# A helical minibinder against a Seonamhaeicola DUF1801 protein

The target is a DUF1801 domain-containing protein from Seonamhaeicola, possibly shown here as just one domain. Its binding site consists of strands bearing aromatic and aliphatic side chains, bordered by loops rich in lysine, arginine and asparagine.

Target sequence: MNQTEPYQSIMLYVRDIIQNTLPEVQEKYNYGIPFYHYKGKPFIYLNILKRTNFVDVAFVKGVLMKDQFPQLKDYNNRKNVRSMQYTSIESINQQELSKIINTAAKTY

Starting binder, 69 residues: NEEIEEVVKRKLEKFFKKNEKKIKKKIKKKIGNIDDIELDEALEIAQDLFINRVLNLVSELLEEEEEEQ

This is the structural model for those sequences.
């Protein structure tokens, strides 16, 4: 079952950015959701927030980057996970997302 | 209705906060010497996904109600 648009296109583009930025990541599907593992640990997972119409790009250790990237979002009272959130392909800044991914990788 | 979704979200967050210690204890008993930081991260991911899945379902139900009006 594919995701409905625009979420499927956004998720595919984000996947491409993740894999091009950090080719060592391993994609795994859990609960029908893509997870990206780095150095054998959960690194990024993608989710859809239908209430707000976002694709959520969640960084497992995102709290470690909160001062450097204040645009990272927190919700659901999360201690560690911080997210980039996108509503369209046009809103995705590839250079910004790649920089965040590389910074997150350094926390592993 | 956003009020309903917010109530559901807060109740789920409260449930997980209340039971966090017990759940961690049961997992450690099954897995042995799991790293505490890894366990915390894994539980947070699981809670986030569970809450989001429930909220997505509530949103779908509310959307169906609006269409009947």
């Amino acid at each position: 079952m594919n995701q409905t648009e625009p979420y499927q296109s956004i998720m595919l583009y984000v996947r491409d950015i993740i894999q091009n930025t950090l080719p060592e990541v391993q994609e795994k599907y859990n609960y029908g959701i893509p997870f990206y593992h780095y150095k054998g640990k959960p690194f990024i997972y993608l989710n859809i927030l239908k209430r707000t119409n976002f694709v959520d790009v969640a960084f497992v250790k995102g709290v470690l980057m909160k001062d450097q990237f204040p645009q990272l979002k927190d919700y659901n009272n999360r201690k560690n996970v911080r997210s980039m959130q996108y509503t369209s392909i046009e809103s995705i800044n590839q250079q910004e997302l790649s920089k965040i991914i590389n910074t997150a990788a350094k926390t592993y | 209705n956003e009020e309903i979704e917010e109530v559901v979200k807060r109740k789920l967050e409260k449930f997980f906060k209340k039971n966090e210690k017990k759940i961690k204890k049961k997992i450690k008993k099954k897995i042995g010497n799991i790293d505490d930081i890894e366990l915390d991260e894994a539980l947070e991911i699981a809670q986030d996904l569970f809450i989001n899945r429930v909220l997505n379902l509530v949103s779908e139900l509310l959307e169906e109600e609006e269409e009947e009006q």

The binder's second helix lies across target Ile33, Phe35 and Tyr45, while its first helix reaches target Arg51, Asn76 and Lys79. Each variant carries mutations in the binder and is compared with the parent, the best design so far. All structures and binding effects here come from computation rather than experiment.

## The Arg78–Val81 loop and its approaches

The first variant, p.Asp40Glu with p.Glu44Asp and p.Asn56Asp, is predicted to bind better and becomes the parent. Binder Asp40 has no steady contact, whereas the longer glutamate forms a salt bridge with target Lys79 and a hydrogen bond with Asn80. Asp44 keeps its predecessor's hydrogen bonds to the backbone of target Lys79, Asn80 and Val81. Asp56 loses the asparagine's bonds to the backbone of target Ile48 and Lys50. The added reach at position 40 is a plausible, though not isolated, source of the gain.

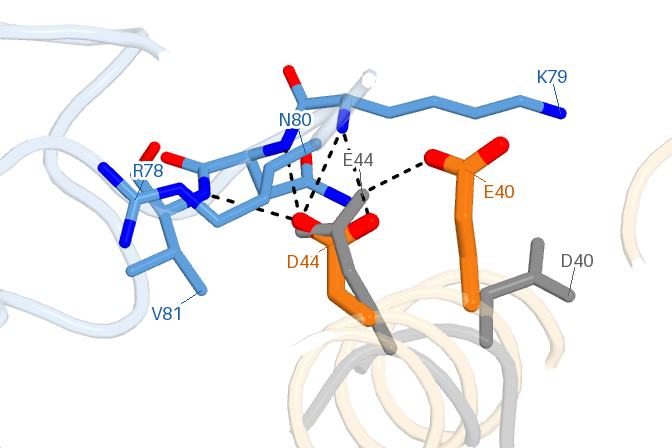
Binder p.Glu44Asp and p.Asp40Glu beside target Arg78 to Val81, with old side chains gray, new ones orange and target residues blue. In every panel, a dashed line is a polar contact in that particular model; only those that persist from model to model count as bonds in the text.

Combining p.Lys9Met, p.Glu13Ile and p.Gln47Arg leaves the score about level, so the parent stays. Binder position 9 only grazes target Asn76 either way, and Ile13 rests against Asn76 and Asn77 as the glutamate does. Arg47 gives up a hydrogen bond to the backbone of target Asn76, which suggests that this bond is dispensable.

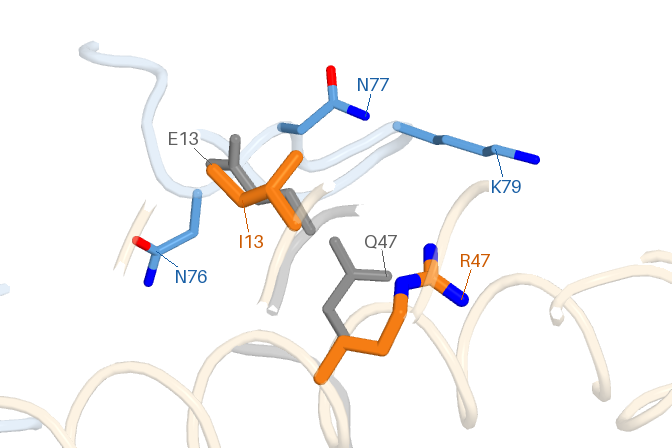
Binder p.Glu13Ile and p.Gln47Arg near target Asn76, Asn77 and Lys79.

## The centre, around Tyr45 and Asn76

With p.Asp48Tyr and p.Asp56Glu, the variant is far inferior by the score. In the parent, binder Asp48 hydrogen-bonds to target Tyr45 and Asn76 and pairs with Arg78, while Asp56 makes only glancing contact. The variant has no reliable placement on the target. An aromatic ring may be too large for the polar niche at position 48, although Glu56 could also contribute.

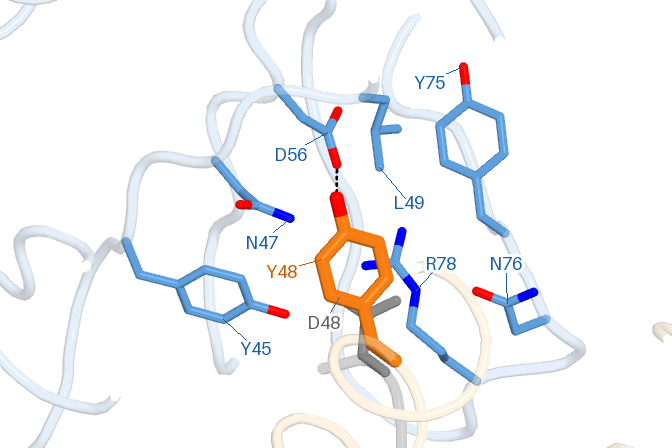
Binder p.Asp48Tyr among target Tyr45, Asn47, Tyr75, Asn76 and Arg78.

A variant carrying p.Glu5Gly, p.Asp48Arg and p.Leu55Val is predicted to bind much worse, and its position on the target is uncertain. Arg48 would bring a long, positive side chain up against target Arg78, making crowding and repulsion likely. Glycine and valine also favor helices less than the residues they replace, both of which lie by target Arg51.

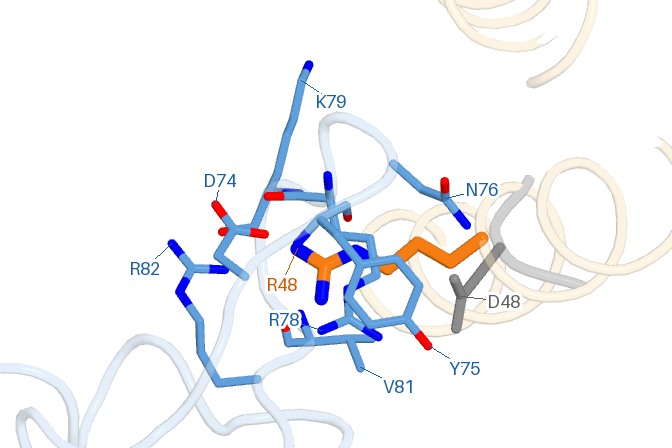
Binder p.Asp48Arg, laid onto the parent's pose, near target Asp74, Asn76, Arg78 and Arg82.

The pair p.Glu20Gln and p.Asn52Asp is inferior by the score. Neutral Gln20 loses the salt bridge to target Lys79. Binder Asp52 keeps contact with target Leu49 and Asn76 and adds hydrogen bonds to Asn47 and Tyr75. Those bonds may not repay the lost ion pair or the cost of stripping water from a carboxylate.

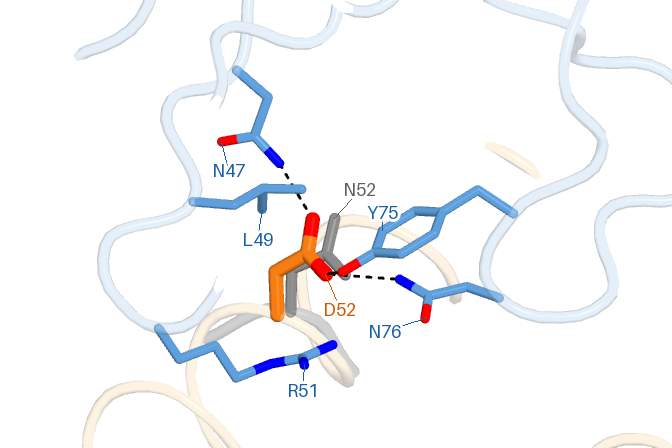
Binder p.Asn52Asp beside target Asn47, Leu49, Tyr75 and Asn76.

Predicted binding is far worse when p.Glu13Ile, p.Gln47Ile and p.Glu60Ala come together, and no dependable complex emerges. The parent's contacts do not explain this: Ile13 and the loss of Gln47's hydrogen bond are both tolerated in an earlier variant, and binder Glu60 has no steady partner.

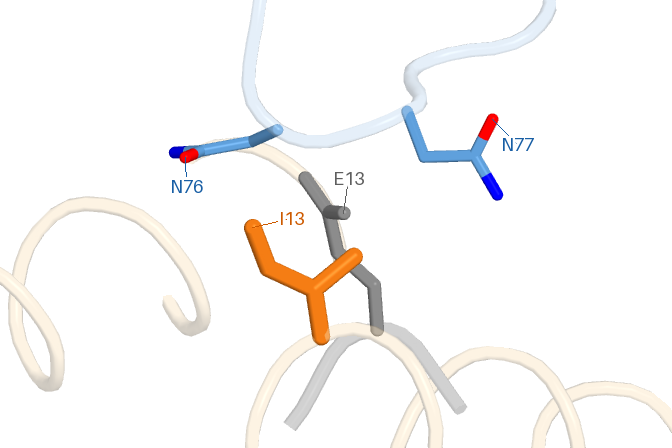
Binder p.Glu13Ile, laid onto the parent's pose, next to target Asn76 and Asn77.

## Val60 and the surrounding loops

The variant with p.Glu38Tyr and p.Glu41Thr is predicted to bind far worse. Binder Tyr38 lies against target Lys41 but cannot form the glutamate's salt bridge. Thr41 still touches target Val60, yet loses the salt bridge to Lys61 and the contact with Asn80. Binder Leu49 also loses its packing against target Phe35 and Tyr45, so removing the two charges may loosen the seating of the helix.

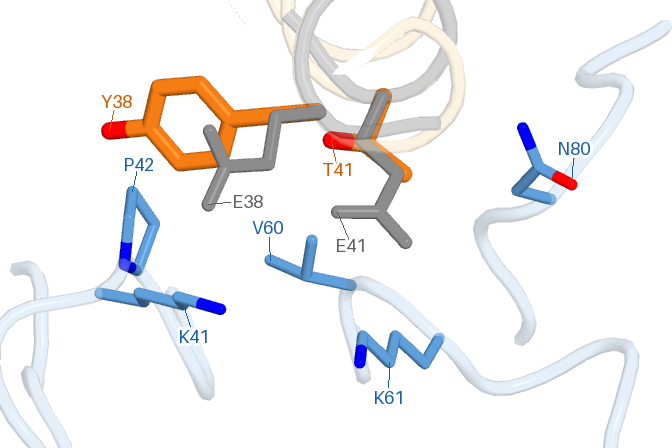
Binder p.Glu41Thr and p.Glu38Tyr near target Lys41, Val60, Lys61 and Asn80.

Little changes in the score with p.Glu13Ile and p.Asp44Glu, and the parent is retained. Ile13 again lies against target Asn76 and Asn77, and Glu44 holds the same backbone groups of target Lys79, Asn80 and Val81. In this setting, the loop appears to accept a carboxylate of either length.

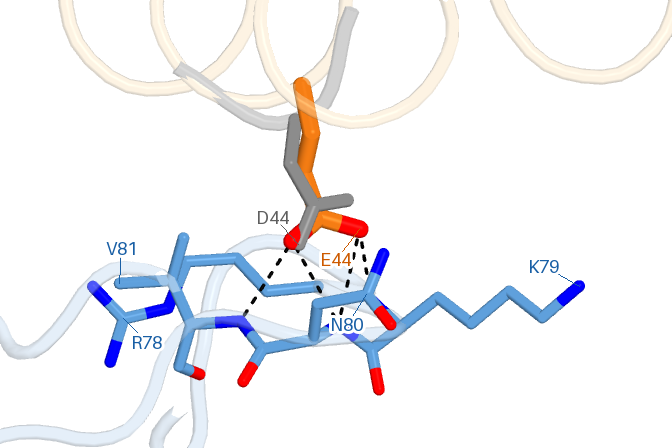
Binder p.Asp44Glu against target Arg78, Lys79, Asn80 and Val81.

Together, p.Ile45Met and p.Gln47Ser are predicted to bind about as well as the parent, and are not kept. Binder Met45 stays on target Tyr45 and Val60 while trading Phe35 for Pro42, so this hydrophobic surface seems to admit more than one shape. Ser47 loses the bond to target Asn76 without evident cost.

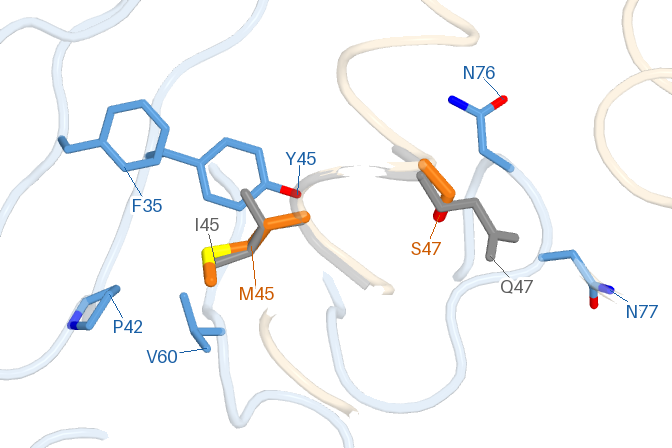
Binder p.Ile45Met and p.Gln47Ser with target Phe35, Pro42, Tyr45, Val60 and Asn76.

The set p.Glu38Asp, p.Asn52Val and p.Arg53Met also scores much like the parent, which remains in place. Asp38 preserves the salt bridge to target Lys41, and binder position 53 has no steady contact before or after. Val52 leans on target Leu49 but cannot hydrogen-bond to Asn76, suggesting that packing can suffice here.

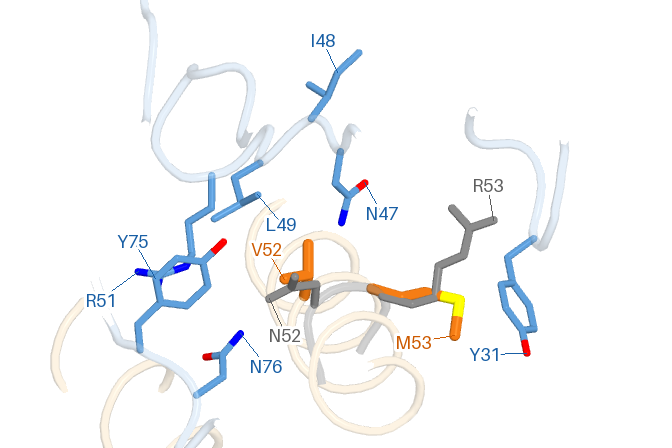
Binder p.Asn52Val and p.Arg53Met near target Tyr31, Leu49 and Asn76.

By the score, p.Glu40Asp with p.Asp44Gln is far inferior. Shortening binder residue 40 removes its links to target Lys79 and Asn80. Gln44 bonds to the backbone of target Lys79 but no longer to Asn80 or Val81. A carboxylate can accept hydrogen bonds on both oxygens, whereas an amide has only one oxygen to offer. The two mutations probably weaken the hold on this loop together.

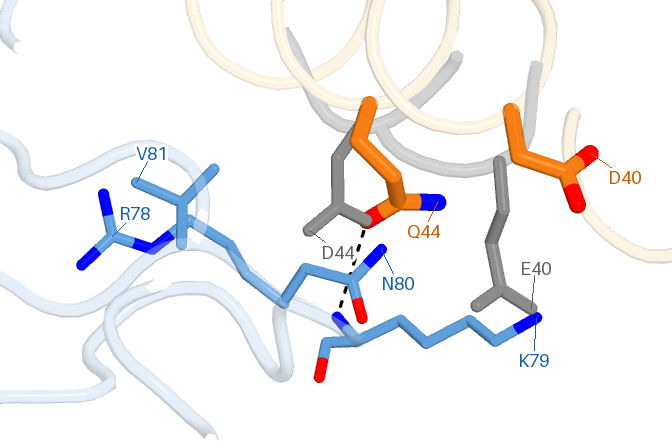
Binder p.Asp44Gln and p.Glu40Asp beside target Arg78 to Val81.

## Arg78 and the basic rim

The variant with p.Glu20Asp and p.Asp48Asn is superior by the score and becomes the parent. Asp20 keeps the salt bridge to target Lys79. Asn48, similar in size to aspartate, retains the hydrogen bonds to target Tyr45 and Asn76 but gives up the ion pair with Arg78. That arginine now pairs with binder Asp44 and hydrogen-bonds to binder Gln47. Position 48 thus appears to need a compact polar group more than a charge, although the gain cannot be assigned to either mutation alone.

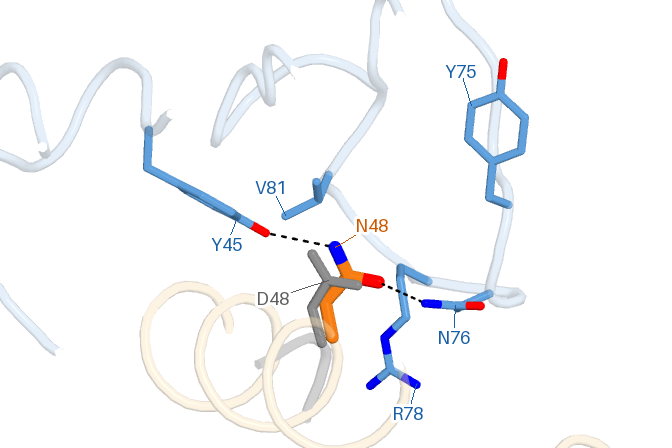
Binder p.Asp48Asn among target Tyr45, Tyr75, Asn76 and Arg78.

Introducing p.Glu41Ala and p.Asp56Glu makes predicted binding much worse. The binder adopts a different pose, with Ala41 against target Tyr45 and the salt bridge to Lys61 gone. In the current parent, binder Asp56 bonds to the backbone of target Lys50 and Arg51; Glu56 instead pairs with the charge of Lys50. Either lost anchor could underlie the shift.

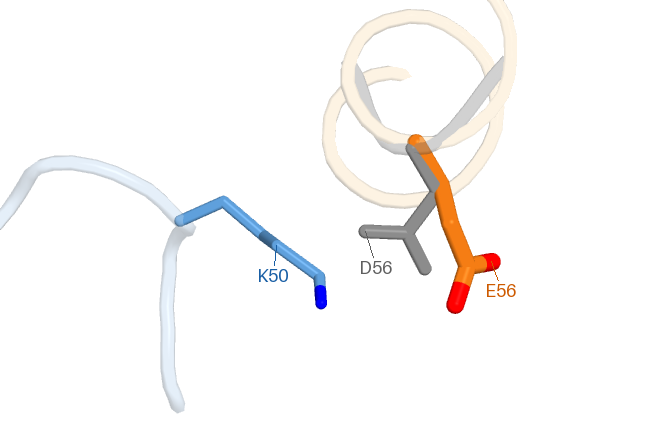
Binder p.Asp56Glu beside target Lys50, with the parent laid onto the new pose.

The combination of p.Glu13Ile and p.Glu63Lys is predicted to bind better, and both mutations are carried forward. Ile13 covers target Asn76 and Asn77 as before, and binder position 63 has no steady contact with either side chain. Elsewhere, binder Glu5 gains a salt bridge to target Arg51. The mutated residues' own contacts do not explain the gain, and earlier variants with Ile13 show no advantage.

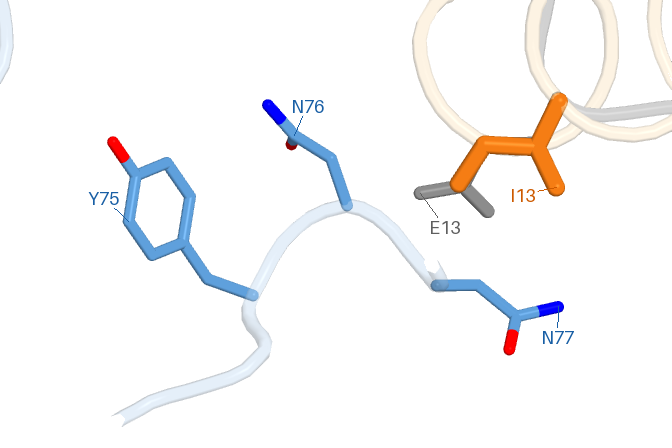
Binder p.Glu13Ile near target Tyr75, Asn76 and Asn77.

## The Tyr31 side of the site

With p.Asn48Phe and p.Leu49Asp, the design is far inferior by the score and cannot be placed with confidence. Phenylalanine cannot make binder Asn48's hydrogen bonds to target Tyr45 and Asn76. Binder Leu49 nestles against target Tyr31, Ile33, Tyr45 and Asn47, a largely nonpolar surface ill suited to a carboxylate. Either mismatch could account for the result.

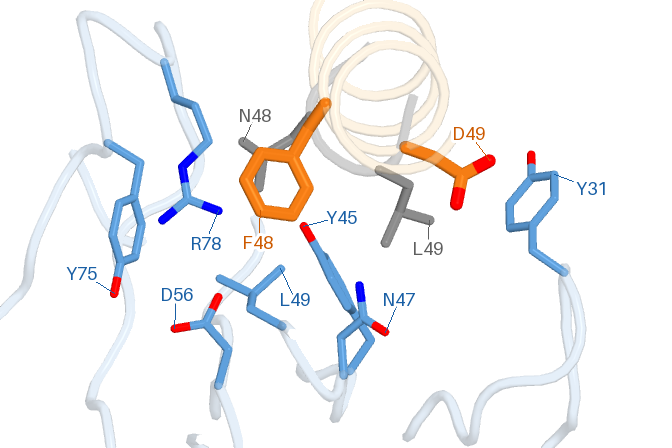
Binder p.Asn48Phe and p.Leu49Asp near target Tyr31, Tyr45, Asn47 and Arg78.

The variant bearing p.Asp44Glu, p.Ala46Gly and p.Glu60Asp is predicted to bind far worse. Glu44 keeps the bonds to the target loop's backbone but loses the salt bridge to Arg78, and binder Asp20 parts from target Lys79. Asp60 gains a salt bridge to target Lys50. Position 46 only brushes target Tyr31 either way, but glycine may destabilize the middle of the helix. Because Glu44 is tolerated in an earlier parent, its length alone is an uncertain explanation.

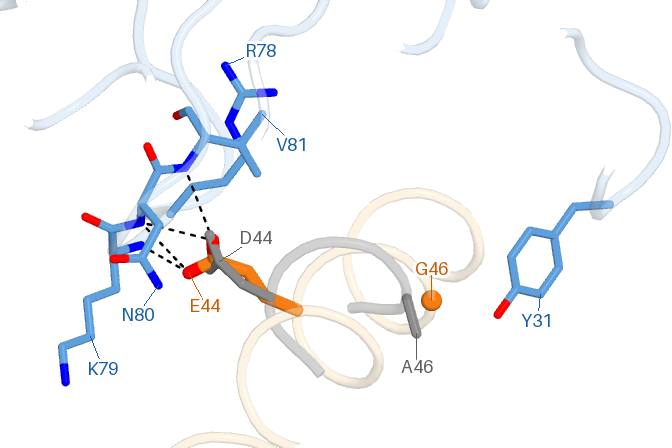
Binder p.Asp44Glu and p.Ala46Gly with target Tyr31 and Arg78 to Val81.

## What the target wants from a binder

The best design carries p.Glu13Ile, p.Glu20Asp, p.Asp40Glu, p.Glu44Asp, p.Asp48Asn, p.Asn56Asp and p.Glu63Lys. It is predicted to bind far better than the starting design, and its interface is modelled with confidence.

Final binder: NEEIEEVVKRKLIKFFKKNDKKIKKKIKKKIGNIDDIELEEALDIAQNLFINRVLDLVSELLKEEEEEQ

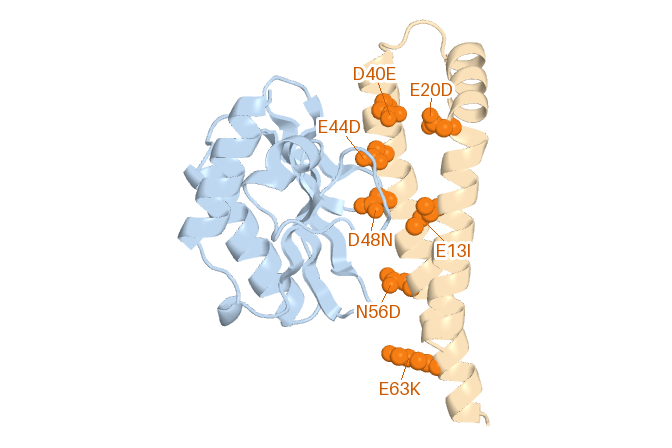
The whole final complex, with the target pale blue, the binder pale orange and side chains that differ from the start as orange spheres.

The predictions favor a hydrophobic and compact polar centre, ringed by acids. Binder position 45 takes isoleucine or methionine against target Tyr45 and Val60, with leucine at 49 against target Ile33 and its neighbours. Position 48 suits asparagine or aspartate, bonding to target Tyr45 and Asn76. Position 44 calls for a carboxylate to hold the backbone of target Lys79 to Val81, with aspartate also engaging Arg78 in the best design.

At the rim, the favored designs place an acid at binder position 20 and glutamate at 40 for target Lys79, glutamate at 41 for target Lys61, and aspartate at 56 by target Lys50 and Arg51. Binder positions 13, 47, 52 and 53 accept some variation.

Since mutations are tested in groups, the cautions are inferences. The predictions argue against bulky or positive residues at binder position 48, a charge at 49 or 52, glutamate at 56, glycine within the helices, and neutral replacements for the acids at 20, 41 and 44.